# Replacements in a nanobody against an ictacalcin-like protein

The binder, a nanobody, covered a largely hydrophobic surface of an ictacalcin-like protein from Clupeocephala fish, formed by helices, a connecting loop and the C-terminal tip.

Target: MSLMSAMATLIKIFDDYAGKDGDASTLSNSEVKALLKKEFGAKCETASEKAQCDKMFADLDANGDGKVDFTEFVTLVAALTSLIKGSM

Starting binder: EVQLQASGGGLVQAGGSLRLSCAASRSIADEKSLGWYRQAPGKQRELVASIIILGITLYPDSVKGRFAISRDNAENTVYLQMNSLKPEDTAVYYCNTRDPLGRDFWGQGTQVTVSS

Folding the sequences together gives this model.
């Protein structure tokens, strides 16, 4: 496993989820939730869980346009990676 | 500052189950992570289970499928359900919270002893 290979996987995962709702360069709220659920096991099912997922999306959507670009996605991954590493 | 009180440890035969509880003195709803760790004599403390943001759970391979972490925010309590216990699970179990600023808080340990 190389760092370049890990980065290529990250790009591929972003691209696989982006644009299913028509905008190929960004993730919508629903695409971010699908990604988090599938890739991280995140819980966004109950009203309370959905509200927490919506808040995470809002925090990532720095410009408020309802979309998350690749840079914002990488910021989320870094935050999650830090939390996972801190637990170990 | 938060106070954490772990309980539920004890002596159990191999194959048995225990449920640990960790009561917090304040809300745990906004913590960045909640976790259980264990330490056996002569060994380093190791992660057993963690909940991080978005309800994402983490388990080492040694306990995956046997242990389940959960939380009850209304009760300010974190739980660890331990099933199919093995003598190797014998340790002092500690609960931990990490606040939004990244500060760790630890509870008193509770002894779990699994006899063969």
């Amino acid at each position: 496993m190389s760092l370049m290979s890990a980065m290529a996987t990250l790009i591929k995962i972003f691209d696989d989820y982006a644009g299913k709702d028509g905008d190929a360069s960004t993730l919508s709220n629903s695409e971010v939730k699908a990604l988090l659920k599938k890739e991280f096991g995140a819980k966004c099912e109950t009203a309370s869980e959905k509200a927490q997922c919506d808040k995470m999306f809002a925090d990532l959507d720095a410009n408020g346009d309802g979309k998350v670009d690749f840079t914002e996605f990488v910021t989320l991954v870094a935050a999650l990676t830090s939390l996972i590493k801190g637990s170990m | 500052e938060v106070q954490l009180q772990a309980s539920g440890g004890g002596l159990v035969q191999a194959g048995g189950s225990l449920r640990l509880s960790c009561a917090a003195s304040r809300s745990i709803a906004d913590e960045k992570s909640l976790g259980w760790y264990r330490q056996a004599p002569g060994k380093q403390r190791e992660l057993v289970a963690s909940i991080i943001i978005l309800g994402i759970t983490l388990y080492p391979d040694s306990v995956k499928g046997r242990f389940a972490i959960s939380r009850d925010n209304a009760e300010n309590t974190v739980y660890l359900q331990m099933n199919s216990l093995k003598p190797e699970d014998t340790a002092v179990y500690y609960c931990n919270t990490r606040d939004p600023l990244g500060r760790d808080f630890w509870g008193q340990g509770t002894q779990v002893t699994v006899s063969s």

Numbering is sequential along each chain, without an antibody scheme. All structures and binding effects here were computed, with none measured in a laboratory.

Initially, the binder's CDR2 lay across this surface, while its framework Tyr37 and CDR3 Arg98 hydrogen-bonded to the backbone of target Ser87 and Gly86, respectively. Each step was built on and compared with the best design so far, the reference.

## Isoleucine 52 to aspartate, leucine 54 to asparagine, isoleucine 56 to aspartate

Checked in silico, these replacements looked like a major downgrade. In CDR2, Ile52 had met target Leu83, Ile56 had met Phe40 and Ala42, and Leu54 had nestled among Leu36, Ala42, Gln52, Cys53 and Met56. The variant could not be placed reliably, perhaps because burying polar groups there costs them their water.

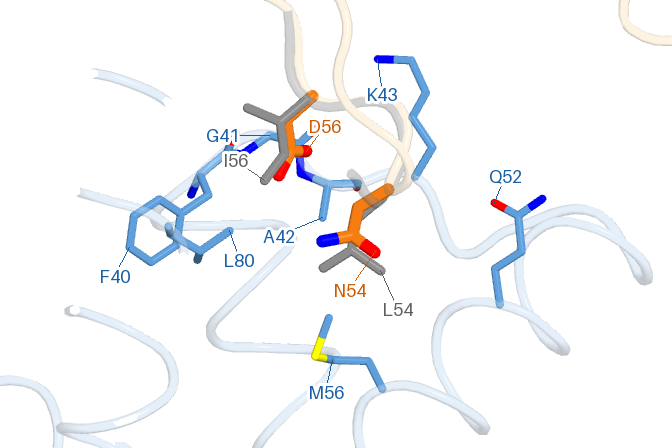
Asn54 and Asp56 overlaid on the earlier pose near target Phe40, Ala42 and Met56, with old side chains gray, new ones orange and target residues blue. Only one of the repeated predictions is pictured each time, with dashes for its possible hydrogen bonds; the text goes by what most predictions agree on, which may be fewer bonds.

## Leucine 54 to isoleucine, isoleucine 56 to aspartate

With these replacements, the predicted hold loosened drastically. No dependable pose emerged. A charge beside target Phe40 or altered branching in the Leu54 pocket could each have contributed.

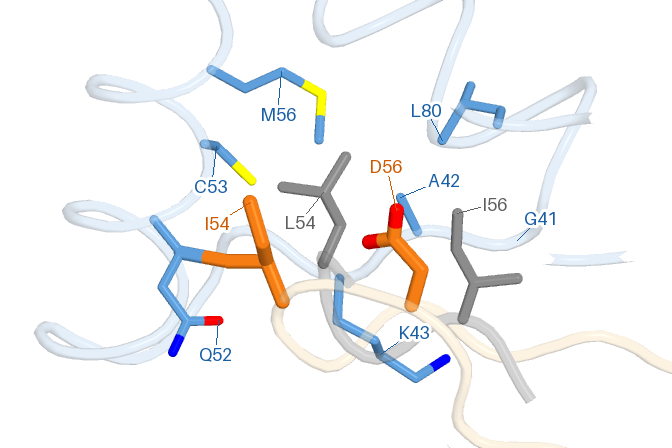
Ile54 and Asp56 with target Ala42, Gln52 and Met56.

## Glycine 55 to lysine

On this target, the replacement was a probable impairment. Gly55 in CDR2 had only grazed target Gly41 and Lys43, whereas lysine lay against Lys43 and formed a salt bridge with Glu49. Those added contacts did not explain the decline.

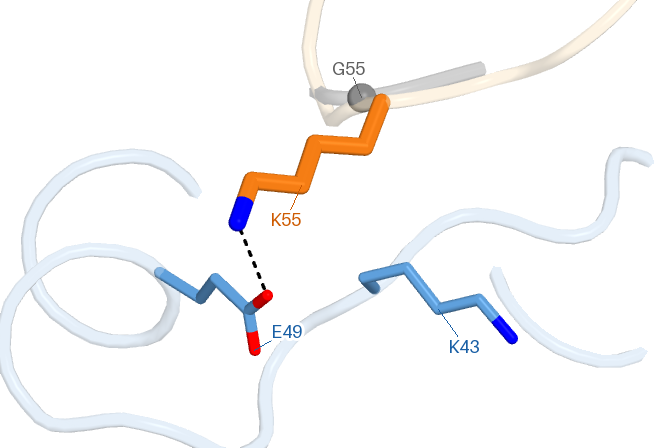
Lys55 with target Lys43 and Glu49.

## Lysine 32 to leucine

This variant's predicted engagement intensified. Lys32 in CDR1 had hardly reached target Leu83, but leucine settled against it, plausibly a better hydrophobic match. The variant became the reference.

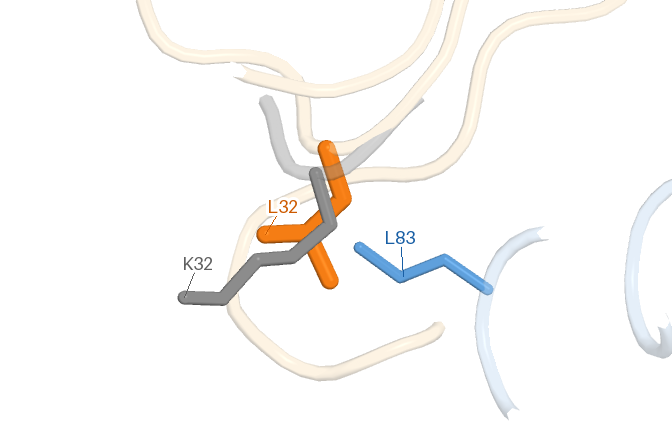
Leu32 with target Leu83.

## Aspartate 30 to glutamate

Checked in silico, this looked like a wash. Neither acidic side chain kept a steady target contact from this CDR1 position, and the reference stood.

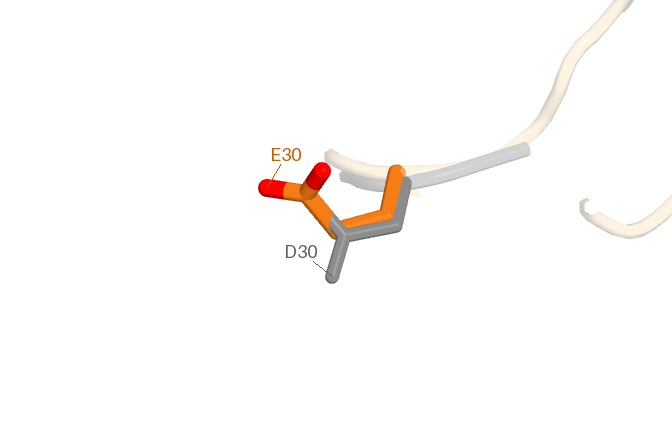
Glu30, with no target residue close enough to draw.

## Isoleucine 52 to serine, leucine 58 to tyrosine

With this pair, the modelled hold weakened sharply. Ile52 had rested on target Leu83 and Leu58, also in CDR2, on Ile84, but the variant's placement was uncertain. Serine offers little hydrophobic surface and tyrosine needs more room, so either could have mattered.

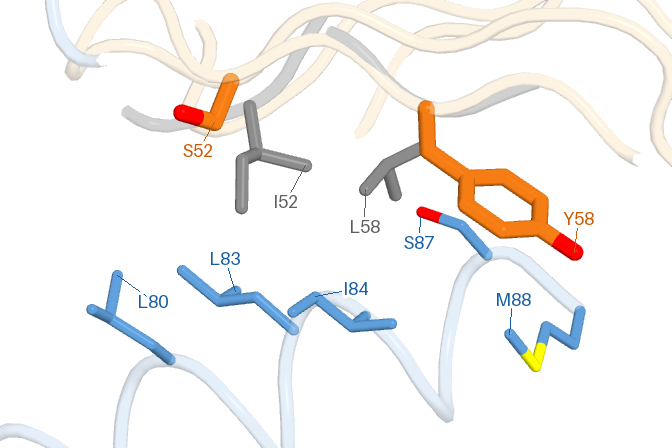
Ser52 and Tyr58 overlaid on the earlier pose near target Leu83, Ile84 and Met88.

## Aspartate 30 to glutamate, serine 50 to leucine

This combination was a probable wash. Glu30 stayed out of steady contact, while Leu50 in CDR2 traded serine's hydrogen bond to target Ser87 for packing. Binder Ile52 gained target Ile84 and binder Ile56 gained Leu80, but framework Leu47 lost Ser87. The changes apparently balanced, and neither replacement was kept.

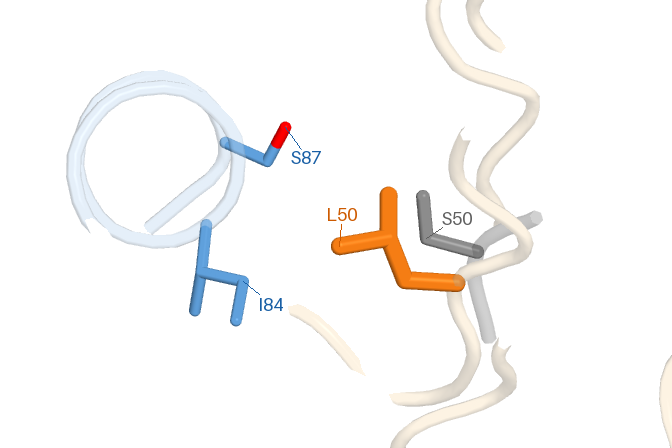
Leu50 with target Ile84 and Ser87.

## Leucine 32 to tryptophan, isoleucine 53 to valine, leucine 54 to threonine

This variant's predicted engagement faded severely. No trustworthy pose remained. Leu32 had touched target Leu83, and Ile53 in CDR2 both Leu80 and Leu83. Tryptophan may have crowded that helix, or the smaller valine and threonine may have left gaps.

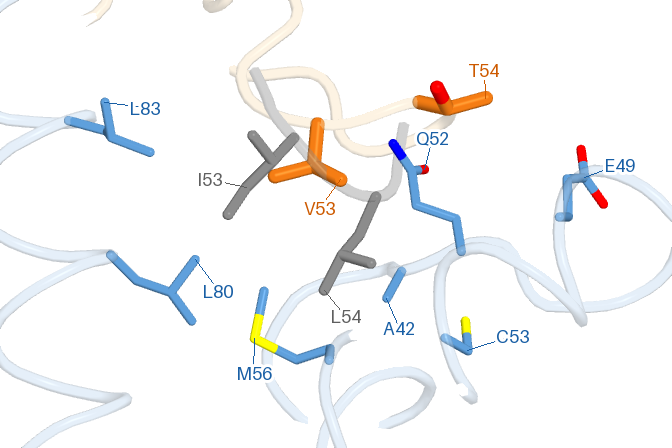
Val53 and Thr54 overlaid on the earlier pose near target Met56, Leu80 and Leu83.

## Serine 50 to tyrosine, leucine 54 to threonine, leucine 58 to isoleucine

Checked in silico, this set looked like a steep downgrade. The complex was too uncertain to assign contacts. Short, polar threonine again occupied the Leu54 site, though added bulk by target Ser87 and new branching by Ile84 were also suspects.

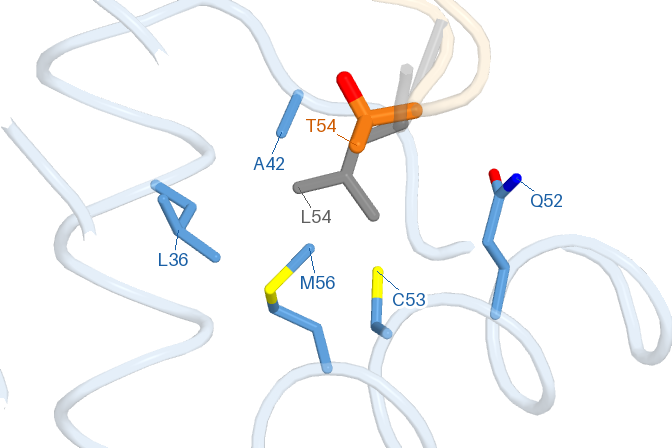
Thr54 overlaid on the earlier pose near target Leu36, Cys53 and Met56.

## Serine 50 to asparagine, leucine 54 to glutamine

With these replacements, the expected hold slackened greatly. No convincing pose was found. Glutamine's amide probably suited the pocket at target Leu36 and Met56 poorly, although asparagine might also have disturbed the hydrogen bond to Ser87.

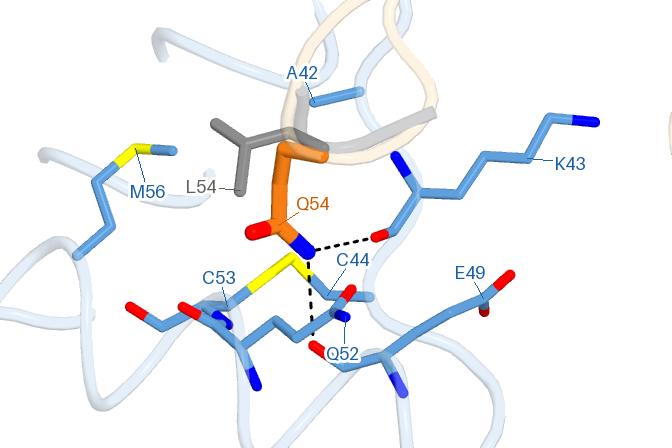
Gln54 with target Gln52, Cys53 and Met56.

## Serine 50 to leucine, glycine 55 to histidine, leucine 58 to tyrosine

Together, these were a probable improvement. Leu50 gave up the hydrogen bond to target Ser87 and packed against it and Ile84. His55 leaned on Lys43 and Glu49, and Tyr58 kept Ile84 while reaching Met88.

Binder Ile52 added target Leu80 and Ile84, and binder Ile56 added Leu80. Meanwhile, Leu54 lost target Leu36 and a backbone hydrogen bond to Gln52, and Arg98 lost its packing against Gly86. Broader hydrophobic coverage may have outweighed those losses, though no single replacement could be credited. All were carried forward.

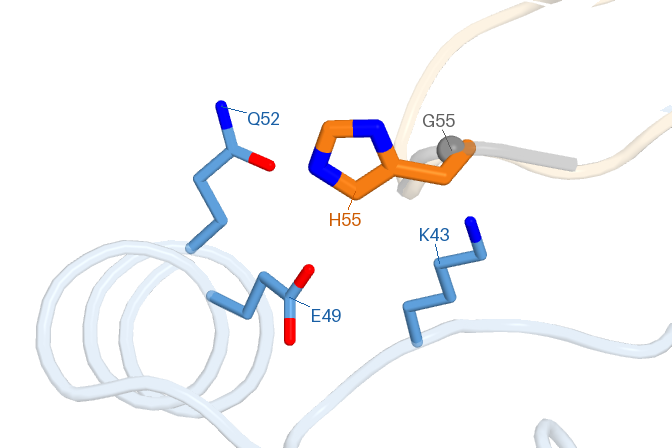
His55 with target Lys43, Glu49 and Gln52.

## Isoleucine 52 to serine, leucine 54 to isoleucine, isoleucine 56 to alanine

This variant's modelled engagement fell away markedly. Ser52 lost target Leu80 and Ile84 and only brushed Leu83, Ala56 retained just Phe40, and Ile54 met Leu36 and Met56 without the backbone hydrogen bond to Lys43. Binder Ile53 also left the helix. New contacts, including a backbone bond from binder Thr57 to target Phe40, apparently could not offset the thinner hydrophobic core.

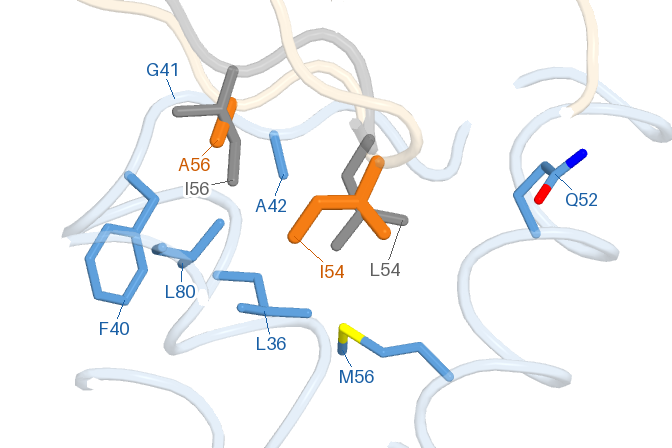
Ile54 and Ala56 with target Leu36, Phe40 and Met56.

## Isoleucine 52 to valine, isoleucine 53 to proline, threonine 57 to asparagine

Checked in silico, these looked about even with the reference, which stayed. Val52 and Pro53 both kept target Leu83 but lost Leu80, and Val52 also lost Ile84. Asn57 in CDR2 dropped threonine's faint contact with Phe40. Remaining nonpolar over Leu83 may have been enough.

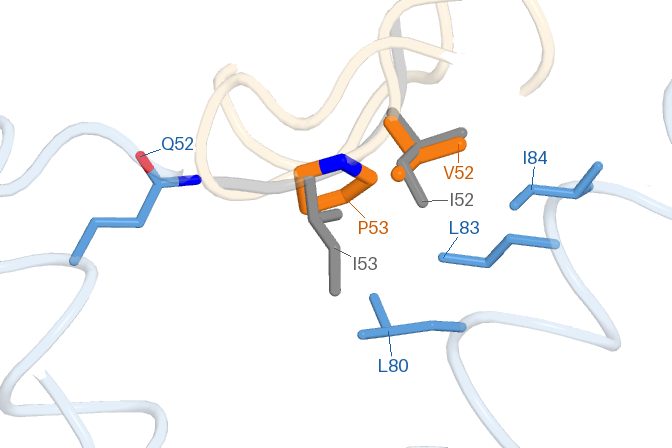
Val52 and Pro53 with target Leu80, Leu83 and Ile84.

## Leucine 54 to isoleucine

With this replacement alone, the predicted hold loosened. Isoleucine preserved the backbone bond to target Lys43 and the contacts with Gln52, Cys53 and Met56, even adding Leu36 and Ala42. The contacts therefore offered no explanation, though branching nearer the backbone may have strained the fit.

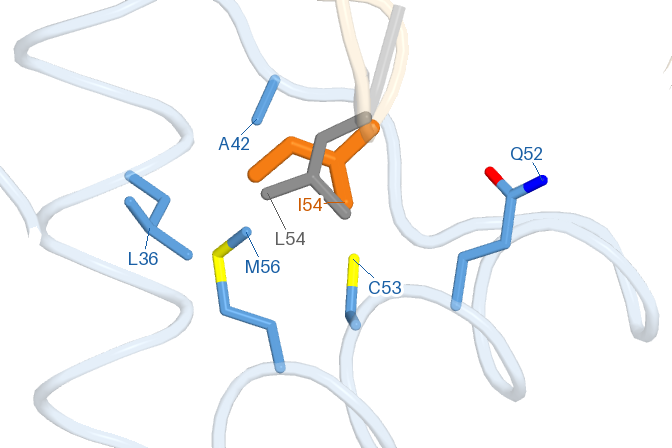
Ile54 with target Leu36, Ala42, Gln52, Cys53 and Met56.

## Aspartate 30 to glutamate, glutamate 31 to aspartate

This CDR1 swap was a probable improvement. Neither original residue had held a steady contact. Now Glu30 lay against target Gln52 and hydrogen-bonded to it through backbone, while Asp31 skimmed it. Binder Leu54 regained target Leu36 and Arg98 regained packing with Gly86, although His55 lost Glu49.

Glu30 alone had been neutral in an earlier reference, so its contact may have depended on Asp31 or the intervening replacements. Both were kept.

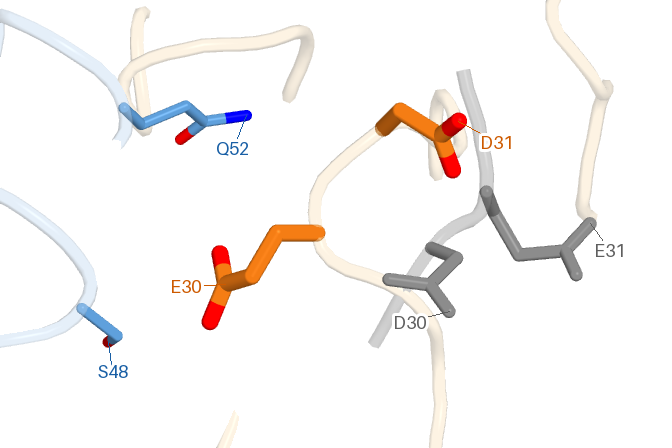
Glu30 and Asp31 with target Ser48 and Gln52.

## Leucine 54 to phenylalanine

This variant's predicted engagement remained steady. The ring kept leucine's contacts and reached target Leu80, but binder Ile53 lost Leu80 and Leu83, and Glu30 lost its hydrogen bond. The pocket seemed to accept extra bulk at a cost to neighboring contacts, and leucine stayed.

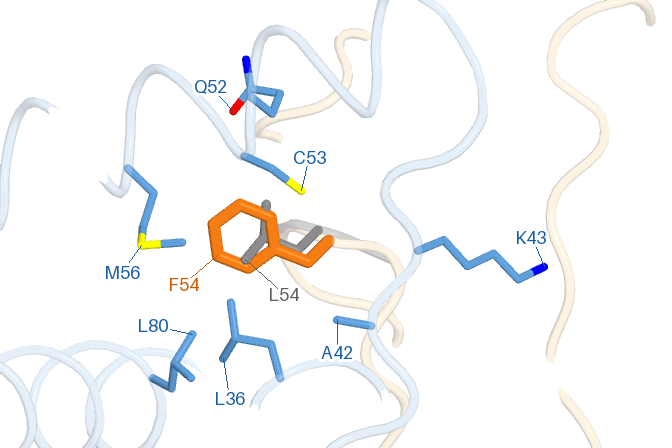
Phe54 with target Leu36, Met56 and Leu80.

## The best design and what the target wants

The best design carried Glu30, Asp31, Leu32, Leu50, His55 and Tyr58. It had a confidently modelled interface and was predicted to bind far better than the start.

Final binder: EVQLQASGGGLVQAGGSLRLSCAASRSIAEDLSLGWYRQAPGKQRELVALIIILHITYYPDSVKGRFAISRDNAENTVYLQMNSLKPEDTAVYYCNTRDPLGRDFWGQGTQVTVSS

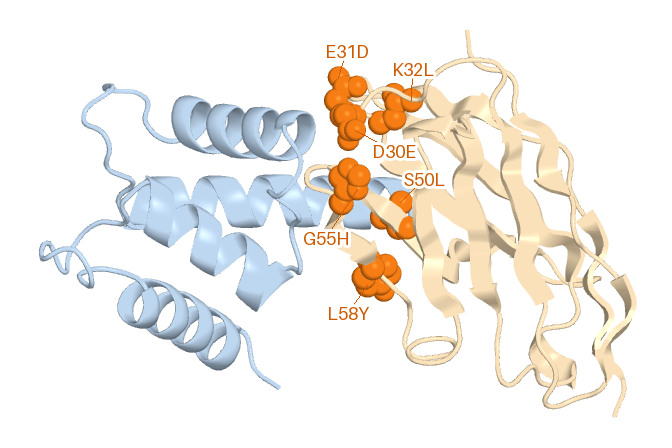
The final complex, with the target pale blue, the binder pale orange and side chains differing from the start as orange spheres.

The predictions favored a hydrophobic CDR2. Binder position 54 suited leucine or phenylalanine in the pocket at target Leu36, Cys53 and Met56, with its backbone bonded to Lys43. Positions 52 and 53 suited nonpolar side chains over target Leu80 and Leu83, and position 56 suited isoleucine against Phe40.

Around that core, they favored leucine at binder position 32. As groups, they also favored Leu50, His55 and Tyr58, facing target Ile84, Lys43 and Met88, and Glu30 with Asp31 beside target Gln52. Binder Tyr37 and Arg98 supplied hydrogen bonds to the target's C-terminal backbone, though neither was varied.

The predictions argued against isoleucine at binder position 54 and lysine at 55, even with its salt bridge. Polar or charged residues at 52, 54 or 56 also looked best avoided: they were tried only in combinations, but every such variant was predicted to bind far worse.